# Antibody design against a DUF4377 domain-containing protein: a mutation-by-mutation review

The target is a DUF4377 domain-containing protein from Pseudomonadota; the sequence shown may be one domain of it.

Target sequence: MRKIIFTAAMLLALTACKDGTDSRLMDAAKHTDFIGDPSSVQFRNVADGAPGVICGEVKYQTADGRWVEWAPFILQTRALELRDRYSDSPVDELNEKLCNP

Starting design, an antibody Fv with heavy chain (HC) and light chain (LC), each numbered sequentially: VH: EVKLVESEGGLVQPGSSMKFSCTASGFTFSRYPMAWVRQVPGKGLEWVANISPSGSSTDYLDSLKSRFIISRDNAKNILYLQMSSLKSEDTATYYCARLGIFYSMAYWGQGTTLTVSS VL: DIVMTQSQKFMSTSVGDRVSVTCKASQNVDISVAWYQQKPGQSPKALIYSAFIRQSGVPDRFTGSGSGTDFTLTINNVQSEDLAYFCQQYYTDPITFGGGTKLEIK

Modelled complex:
Amino acid sequence: MRKIIFTAAMLLALTACKDGTDSRLMDAAKHTDFIGDPSSVQFRNVADGAPGVICGEVKYQTADGRWVEWAPFILQTRALELRDRYSDSPVDELNEKLCNP
Amino acid sequence: EVKLVESEGGLVQPGSSMKFSCTASGFTFSRYPMAWVRQVPGKGLEWVANISPSGSSTDYLDSLKSRFIISRDNAKNILYLQMSSLKSEDTATYYCARLGIFYSMAYWGQGTTLTVSS
Amino acid sequence: DIVMTQSQKFMSTSVGDRVSVTCKASQNVDISVAWYQQKPGQSPKALIYSAFIRQSGVPDRFTGSGSGTDFTLTINNVQSEDLAYFCQQYYTDPITFGGGTKLEIK
Repeated sequence: MRKIIFTAAMLLALTACKDGTDSRLMDAAKHTDFIGDPSSVQFRNVADGAPGVICGEVKYQTADGRWVEWAPFILQTRALELRDRYSDSPVDELNEKLCNP
Repeated sequence: EVKLVESEGGLVQPGSSMKFSCTASGFTFSRYPMAWVRQVPGKGLEWVANISPSGSSTDYLDSLKSRFIISRDNAKNILYLQMSSLKSEDTATYYCARLGIFYSMAYWGQGTTLTVSS
Repeated sequence: DIVMTQSQKFMSTSVGDRVSVTCKASQNVDISVAWYQQKPGQSPKALIYSAFIRQSGVPDRFTGSGSGTDFTLTINNVQSEDLAYFCQQYYTDPITFGGGTKLEIK
């Protein structure tokens, strides 16, 4: 059991209510290019969306050590995607169909 | 307008090396993951490689990873594919692609043809 | 690897028809499926991602549906320029494509 390593990322245990959700979010943080320190991540307002989709907000540290507060994310595949980073995406459709089905 | 323009293709012999470039415009290049996809004549589309927005993470089709290198220059807005030890089965049209929010191929270049023939 | 199967390689149709192009994944891919159109002599063009979300600028005569293993692209009011359609999964690496479905317009 890795609950001591979990204390380095202990915020994950507090957000998990479902099988594998904490593990999936931590794996996603490790695969997310803009997150400099995956152990720094904190999640809030985490909810299931469309099949296999997780939505919520993430607080994280960039590679240059800057903190980003509570950015809205979608997890569909393996990496966290910030909803406002892709300006050519239909934000209203993403919110309605993927996060609030 | 999103634009992706691949460098000129060519005819090369087996064992040769070739480097494609893809010049991007009309969007903030450094914010998007990029990909190479190829289309083999008479066959379908085959994913070649992905690269993260910063260039720090790459991923390859396993059969190609020993011979192909994806890279990017975010200062120049150029995506690259370095290909070595080319084989006849590498003959294809190669497309530069900008990945969408979830790694679908949102925008495609015009394609560039590599022919590997003895 | 996840195999994407488009069982119909060719479909005959007429301008104005409604056609359904199917794609089957060899295992669950949730909604991580995209659809592409390719016209003769052109590169592929993105139509659908997340199984049912139209790419910007794609007309509403293209609709996507399905989740899990069975996916459908429905094309209403088929045009004379419609030619080939490919599905793609991006659920897991390696990213894989279907073999394509070519419309033969009569």

The structures here, and every verdict on binding, are computed from a structure prediction model's view of the interface, not measured.

## HC Arg31 to methionine, LC Tyr49 to aspartate

This design puts methionine in place of HC Arg31, in CDR-H1, and aspartate in place of LC Tyr49, a framework residue. Arg31 only grazes target Arg85 and Tyr86, while Tyr49 packs against target Leu94.

The pair is expected to hurt binding badly, and the incumbent stays. The model no longer settles on a placement, so there are no new contacts to read. A likely contributor is Asp49, which brings a negative charge to a spot where an aromatic ring met a greasy leucine, but the two mutations are not separated.

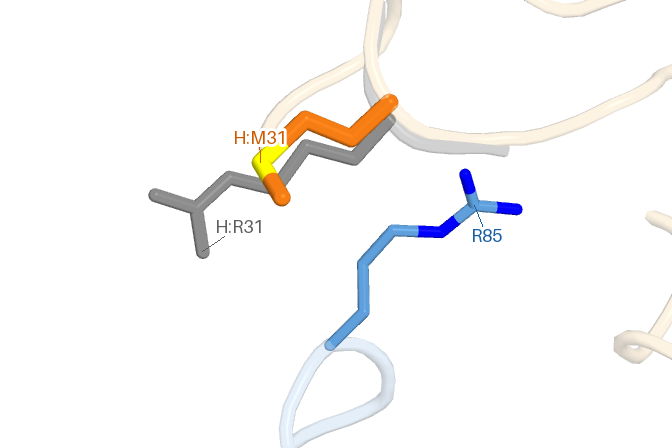
Methionine in place of HC Arg31, laid onto the earlier design's pose, with target Arg85. Only one of the repeated predictions is pictured each time, with dashes for its possible hydrogen bonds; the text goes by what most predictions agree on, which may be fewer bonds.

## LC Ser50 to valine

Here valine replaces LC Ser50, in CDR-L2, whose side chain hydrogen-bonds to target Gln76.

The predicted effect is negative, and the incumbent is kept. Val50 merely brushes Gln76 and Leu98. LC Tyr90 also loses its hydrogen bond to Gln76, and LC Ile31 no longer packs on Val53 or Gln76. HC Ile101, Phe102 and Tyr103 pick up contacts with target Pro90, Leu94 and Arg78, without making up the difference. The likely reason is polarity: valine's side chain cannot hydrogen-bond to the glutamine.

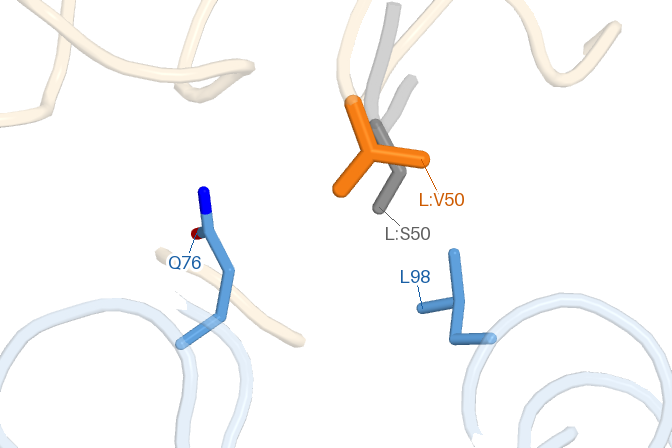
Valine in place of LC Ser50, beside target Gln76 and Leu98.

## HC Ser52 to asparagine, HC Pro53 to tyrosine, LC Asp30 to tryptophan, LC Tyr49 to valine

In CDR-H2, asparagine replaces HC Ser52, which hydrogen-bonds to and packs on target Asp33, and tyrosine replaces HC Pro53, which lies lightly against the same aspartate. In CDR-L1, tryptophan replaces LC Asp30, packed on target Pro51 and Gly52. Valine replaces LC Tyr49, the framework partner of Leu94.

Binding is predicted to be worse, so none of the four is carried forward. The antibody shifts on the target. Asn52 keeps its hydrogen bond to Asp33, and Trp30 packs on target Arg24 and Gly52, but HC Arg98 loses its salt bridge with target Asp88. That lost charge pair may matter; the blame cannot be assigned to any one mutation.

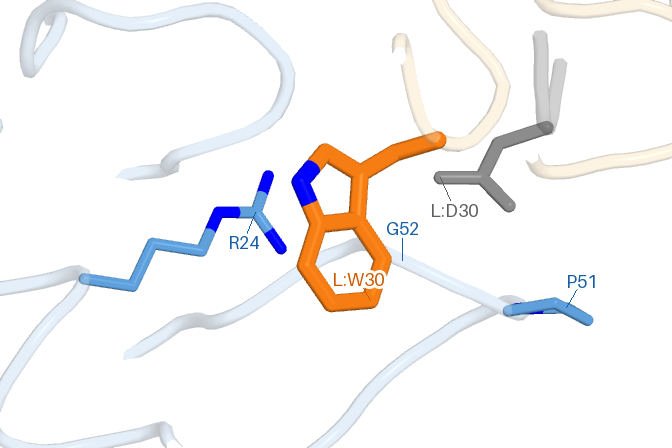
Tryptophan in place of LC Asp30, with target Arg24, Pro51 and Gly52.

## HC Ser54 to aspartate, HC Ser56 to alanine, LC Ile31 to threonine, LC Ser32 to arginine

HC Ser54 and Ser56, both in CDR-H2, each hydrogen-bond to target Asp33; they become aspartate and alanine. In CDR-L1, threonine replaces LC Ile31, which packs on target Pro51, Val53 and Gln76, and arginine replaces LC Ser32, which hydrogen-bonds to Gln76.

A large loss is predicted, and the incumbent stands. The model finds no dependable arrangement. Asp54 would place a negative charge near the negative Asp33, a plausible source of repulsion, though the other three changes could share the cost.

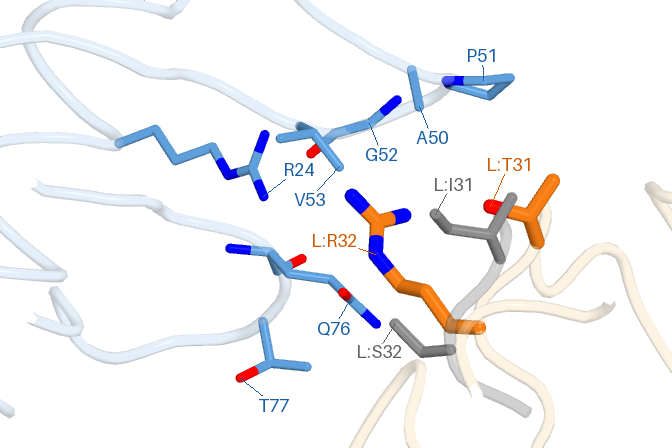
Threonine and arginine in place of LC Ile31 and Ser32, laid onto the earlier design's pose, around target Pro51, Val53 and Gln76.

## HC Arg31 to asparagine, HC Gly100 to tyrosine

Asparagine replaces HC Arg31, still only grazing Arg85 and Tyr86. Tyrosine replaces HC Gly100, in CDR-H3, which makes no steady contact with the target.

This pair is expected to help, and both mutations enter the incumbent. Tyr100 packs on target Tyr86 and Pro90, and its side chain hydrogen-bonds to the backbone of Asp88. HC Ile101 also reaches Pro90, HC Phe102 reaches Leu94, and LC Ser50 packs on Leu98. The new aromatic ring probably accounts for much of the gain, since Asn31 does little more than touch Tyr86, but the pair was not split.

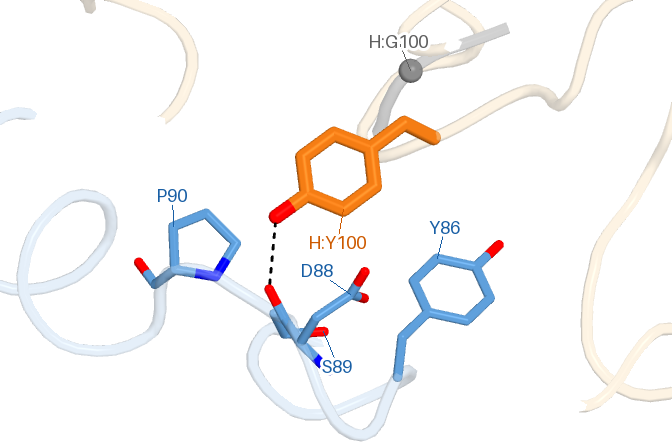
Tyrosine in place of HC Gly100, facing target Tyr86, Asp88 and Pro90.

## HC Tyr32 to asparagine, HC Arg98 to lysine, LC Tyr49 to leucine, LC Tyr91 to lysine

Asparagine replaces HC Tyr32, the CDR-H1 residue packed on target Tyr86. Lysine replaces HC Arg98, in CDR-H3, which forms a salt bridge with Asp88. On the light chain, leucine replaces Tyr49, now only lightly touching Pro90 and Leu94, and lysine replaces Tyr91, in CDR-L3, close to Thr77 and Arg78.

The predicted effect is negative, and all four are dropped. Asn32 and Lys98 make only slight contact with Asp88, and Leu49 has no steady partner. HC Tyr100 loses both its packing on Tyr86 and its hydrogen bond. One likely fault is LC Lys91, which sits near target Arg24, positive against positive.

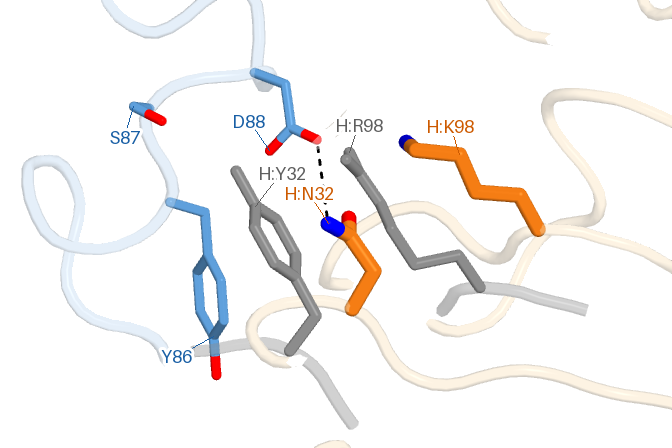
Asparagine and lysine in place of HC Tyr32 and Arg98, near target Tyr86 and Asp88.

## LC Ser50 to histidine

Histidine replaces LC Ser50, which hydrogen-bonds to Gln76 and now also packs on Leu98.

This single mutation is predicted to be severely damaging; serine remains. The placement becomes unreliable, so histidine's contacts cannot be described. Histidine is polar, as serine is, but much bulkier, which suggests that space is limited here.

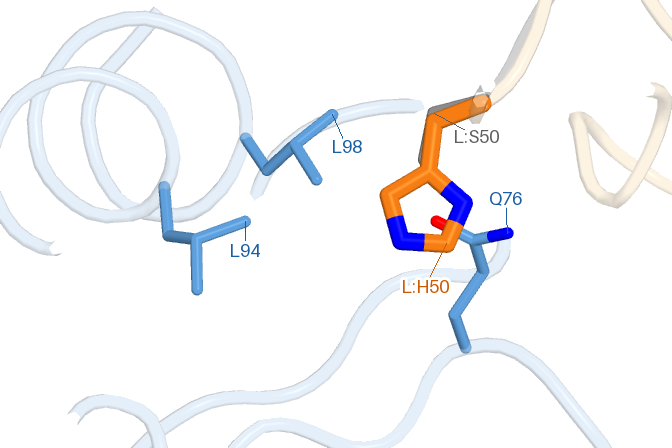
Histidine in place of LC Ser50, laid onto the earlier design's pose, with target Gln76, Leu94 and Leu98.

## LC Ser32 to threonine

Threonine replaces LC Ser32, in CDR-L1, which hydrogen-bonds to Gln76.

Predicted binding is essentially unchanged, so the incumbent keeps serine. Thr32 packs on Gln76 instead of hydrogen-bonding to it. On the heavy chain, Asn31 now packs on Tyr86 while Tyr100 does not. Threonine keeps serine's hydroxyl and adds only a methyl group, a small change that fits the neutral result.

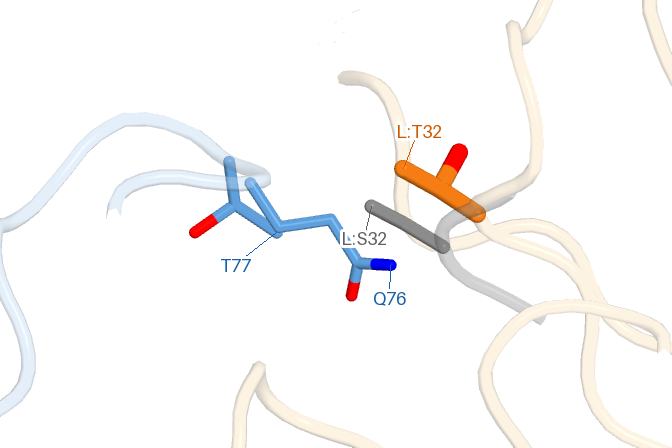
Threonine in place of LC Ser32, beside target Gln76 and Thr77.

## HC Pro53 to arginine, LC Asp30 to glycine, LC Ser32 to proline, LC Tyr90 to aspartate

Arginine replaces HC Pro53, in light contact with Asp33 and Arg85. Glycine replaces LC Asp30, near Pro51 and Gly52. Proline replaces LC Ser32, the partner of Gln76, and aspartate replaces LC Tyr90, in CDR-L3, which hydrogen-bonds to Gln76 and packs on Thr77.

The combination is expected to hurt greatly, and the incumbent holds. Yet there are new contacts: the backbone of Arg53 hydrogen-bonds to Asp33, its side chain hydrogen-bonds to the backbone of Arg85, and it packs on target Phe34. LC Asp90 and Asp93 both form salt bridges with target Arg78. Against that, HC Tyr100 loses Tyr86 and the Asp88 backbone, and LC Ser50 loses Leu98. Those losses may outweigh the added charge pairs.

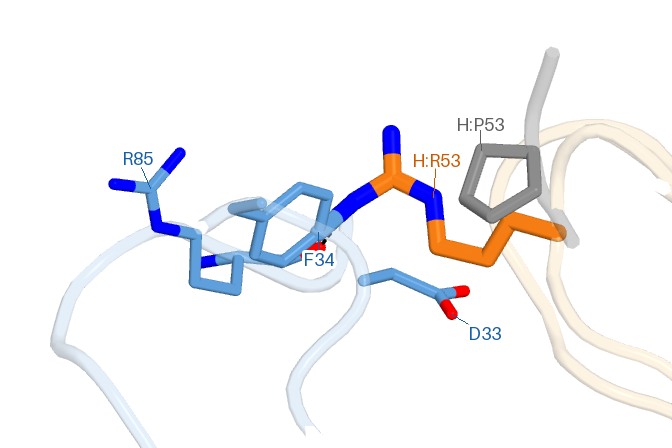
Arginine in place of HC Pro53, among target Asp33, Phe34 and Arg85.

## LC Ile31 to glycine, LC Tyr91 to aspartate

Glycine replaces LC Ile31, which packs on Val53 and Gln76, and aspartate replaces LC Tyr91, which lies loosely by Thr77 and Arg78.

A steep drop in binding is predicted, and neither mutation is kept. The model cannot place this design with confidence. Glycine has no side chain to fill isoleucine's place against Val53, a probable part of the problem, although Asp91 has not been tested alone.

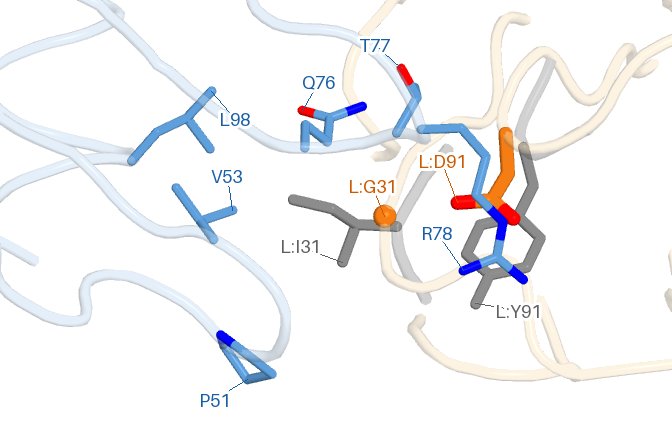
Glycine and aspartate in place of LC Ile31 and Tyr91, laid onto the earlier design's pose, near target Val53, Gln76 and Arg78.

## HC Ser52 to valine, HC Pro53 to leucine, LC Ser50 to arginine, LC Tyr90 to threonine

Valine and leucine replace HC Ser52 and Pro53, both now in slight contact with Asp33, with Pro53 also near Arg85. Arginine replaces LC Ser50, held to Gln76 and Leu98, and threonine replaces LC Tyr90, which contacts Gln76 and Thr77.

The predicted effect is strongly negative; the incumbent is unchanged. No trustworthy interface emerges. Arg50 is a fair suspect, being large and charged where serine is small and neutral, but the group leaves this unproven.

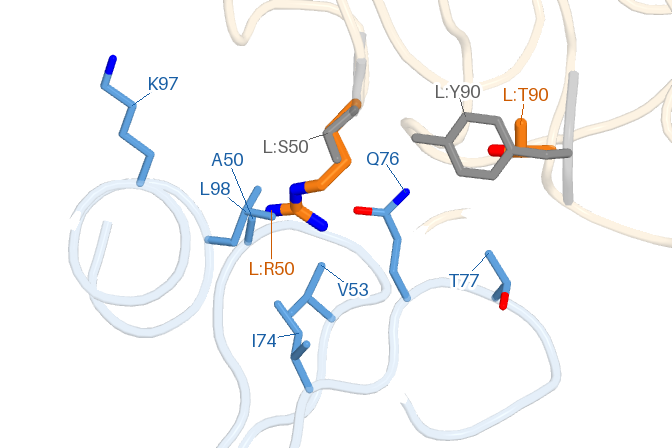
Arginine and threonine in place of LC Ser50 and Tyr90, laid onto the earlier design's pose, near target Gln76, Thr77 and Leu98.

## HC Pro33 to tyrosine

Tyrosine replaces HC Pro33, in CDR-H1, which barely meets Arg85 and Tyr86.

The mutation is expected to help, and Tyr33 joins the incumbent. It packs on target Asp33. As the only change, it earns the credit: a larger, aromatic side chain probably covers ground that proline could not.

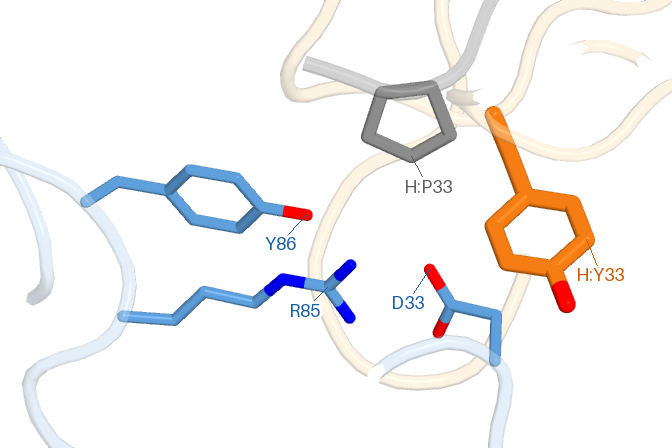
Tyrosine in place of HC Pro33, with target Asp33, Arg85 and Tyr86.

## HC Tyr32 to tryptophan, HC Tyr33 to asparagine, HC Arg98 to lysine, LC Ser32 to histidine

Tryptophan replaces HC Tyr32, packed on Tyr86, and asparagine replaces the newly added HC Tyr33, packed on Asp33. Lysine replaces HC Arg98, which has no steady target contact in this incumbent, and histidine replaces LC Ser32, hydrogen-bonded to Gln76.

Binding is predicted to suffer heavily, and all four are set aside. The pose is too uncertain to interpret. Removing the ring at HC position 33 probably contributes, given what adding it alone did.

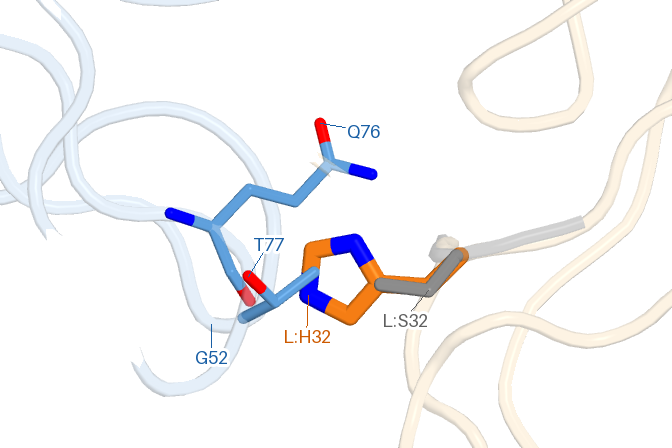
Histidine in place of LC Ser32, laid onto the earlier design's pose, near target Gly52, Gln76 and Thr77.

## HC Ser52 to arginine

Arginine replaces HC Ser52, in CDR-H2, which has no steady contact in the incumbent.

The predicted effect is close to nil, so serine stays for now. Arg52 packs on Asp33, and its side chain hydrogen-bonds to the backbone of target His31. Opposite charges make Asp33 a sensible neighbor, but the contacts do not explain why these additions bring no gain.

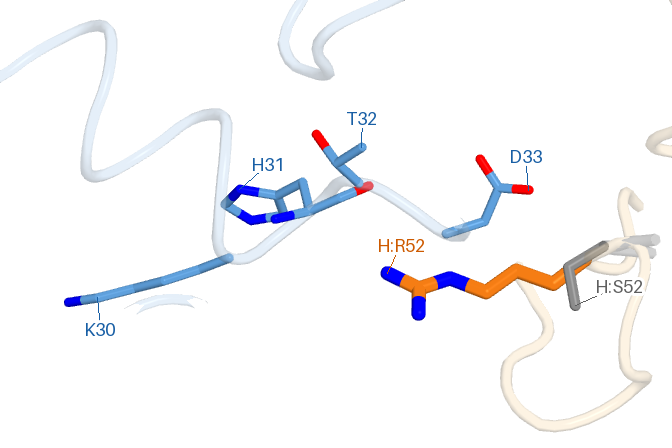
Arginine in place of HC Ser52, near target His31 and Asp33.

## HC Tyr100 to valine

Valine replaces HC Tyr100, which packs on Tyr86 and hydrogen-bonds to the backbone of Asp88.

The change is expected to hurt, and tyrosine is retained. Val100 packs on Asp88, HC Arg98 recovers its salt bridge with that residue, and HC Ile101 reaches target Ile74. But HC Tyr32 and Tyr33 lose their packing on Tyr86 and Asp33, and LC Ile31 loses Gln76. Valine offers neither an aromatic ring nor a polar group, the likely reason it falls short.

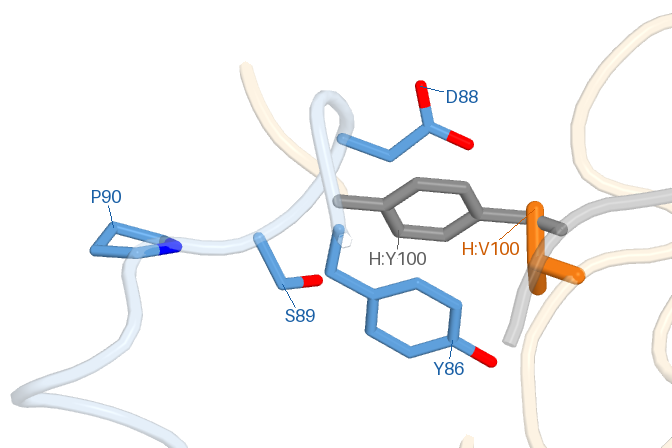
Valine in place of HC Tyr100, facing target Tyr86, Asp88 and Pro90.

## HC Tyr33 to lysine, HC Phe102 to tyrosine, LC Ile31 to leucine, LC Ser50 to tyrosine

Lysine replaces HC Tyr33, packed on Asp33. Tyrosine replaces HC Phe102, the CDR-H3 residue packed on Ile74, Gln76 and Leu98. Leucine replaces LC Ile31, set against Pro51, Val53 and Gln76, and tyrosine replaces LC Ser50, which contacts Gln76 and Leu98.

The predicted effect is sharply negative, and the incumbent remains. The model commits to no interface. Tyr50 is again much larger than serine, so crowding is a reasonable guess, though not an isolated one.

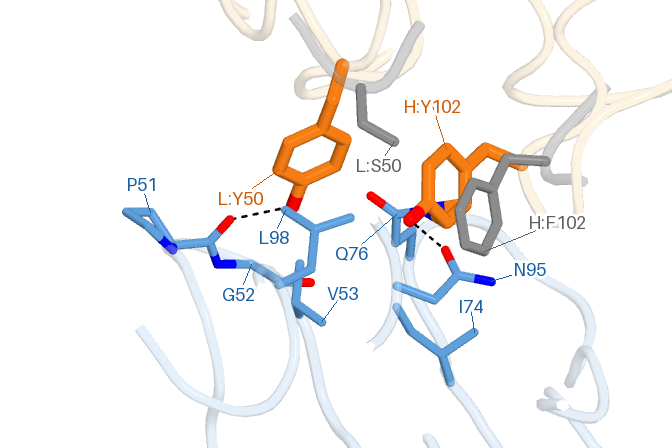
Tyrosine in place of both HC Phe102 and LC Ser50, around target Ile74, Gln76 and Leu98.

## HC Ser52 to arginine, HC Ser104 to threonine, LC Ser32 to threonine, LC Tyr90 to asparagine

Two mutations already seen alone return with two others. Arginine replaces HC Ser52, and threonine replaces HC Ser104, in CDR-H3; neither serine has a steady contact. Threonine replaces LC Ser32, hydrogen-bonded to Gln76, and asparagine replaces LC Tyr90, which hydrogen-bonds to Gln76 and packs on Thr77.

Together they are expected to help, and all four are carried forward. Arg52 packs on Asp33. Thr32 packs on Gln76, and its side chain hydrogen-bonds to that residue's backbone. Asn90 only skims Thr77 and Arg78, and Thr104 touches nothing steadily. HC Ile101 gains Ser89, and HC Phe102 gains Thr77. Arg52 and Thr32 were each neutral alone in earlier incumbents, so the gain may come from the combination or from the untested pair; the contacts do not settle it.

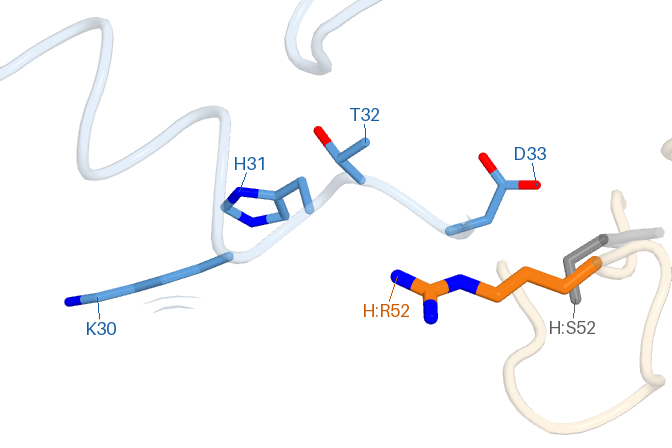
Arginine in place of HC Ser52, with target His31 and Asp33.

## HC Tyr33 to glutamine, HC Ile101 to lysine, LC Ile31 to valine, LC Ile53 to phenylalanine

Glutamine replaces HC Tyr33, packed on Asp33. Lysine replaces HC Ile101, in CDR-H3, packed on Glu81, Tyr86 and Ser89. Valine replaces LC Ile31, against Pro51, Val53 and Gln76, and phenylalanine replaces LC Ile53, in CDR-L2, packed on Leu98.

A large loss is predicted, and the incumbent stays. Its contacts dissolve into an uncertain pose. Lys101 puts a charge where a greasy side chain lay against Tyr86, a likely weakness, but the effects remain entangled.

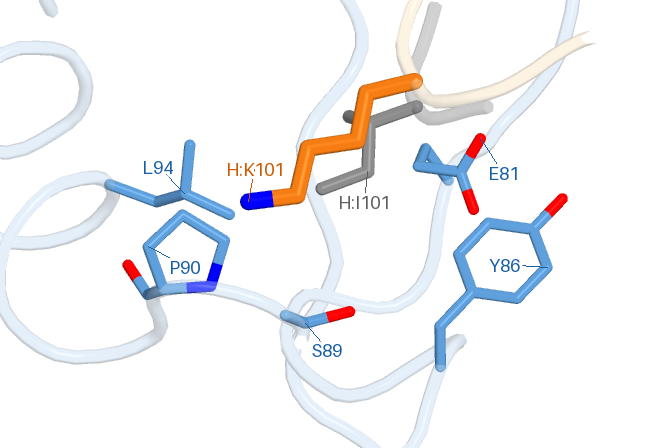
Lysine in place of HC Ile101, laid onto the earlier design's pose, near target Glu81, Tyr86 and Ser89.

## The final design

The best design overall is the incumbent with HC Asn31, Tyr33, Arg52, Tyr100 and Thr104, and LC Thr32 and Asn90. It is predicted to bind far better than the starting design, with a confidently modelled interface.

Final design, HC then LC: VH: EVKLVESEGGLVQPGSSMKFSCTASGFTFSNYYMAWVRQVPGKGLEWVANIRPSGSSTDYLDSLKSRFIISRDNAKNILYLQMSSLKSEDTATYYCARLYIFYTMAYWGQGTTLTVSS VL: DIVMTQSQKFMSTSVGDRVSVTCKASQNVDITVAWYQQKPGQSPKALIYSAFIRQSGVPDRFTGSGSGTDFTLTINNVQSEDLAYFCQQNYTDPITFGGGTKLEIK

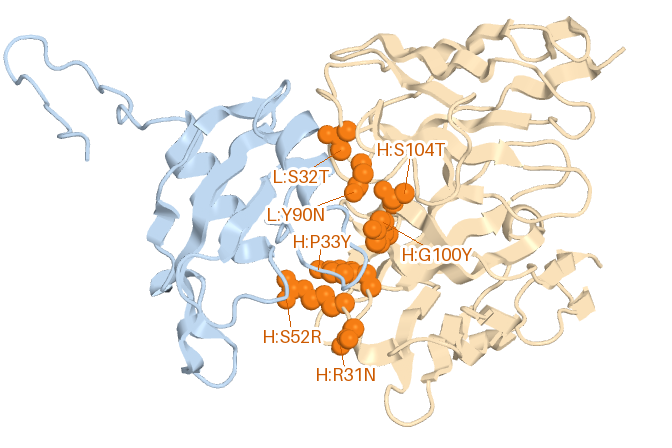
The whole final complex, with the target in pale blue, the binder in pale orange and the side chains that differ from the start as orange spheres.

## What this target wants from a binder

The predictions favor aromatic side chains on the heavy chain. Tyrosine at HC 100, against Tyr86 and Asp88, has the best support: it arrived in a helpful pair, and valine alone was worse. Tyrosine at HC 33, against Asp33, helped by itself. HC Tyr32, Ile101 and Phe102 cover Tyr86 and the surface around Ile74, Gln76 and Leu98. Replacing them went badly, but only in groups, so keeping them is prudent rather than proven.

On the light chain, position 50 calls for a small, polar residue: serine reaches Gln76 and Leu98, while valine and histidine each failed alone. Position 32 accepts serine or threonine. LC Ile31 is best left as a greasy contact for Pro51 and Val53, since every group that changed it did much worse.

Charge needs care. Arginine at HC 52 is tolerated beside Asp33 and is part of the final design, whereas negative charge near Asp33 and positive charge near Arg24 look risky. New salt bridges are no guarantee either: designs that gained them with Arg78 or Asp88 still fell behind when the tyrosine contacts at HC 100 were lost.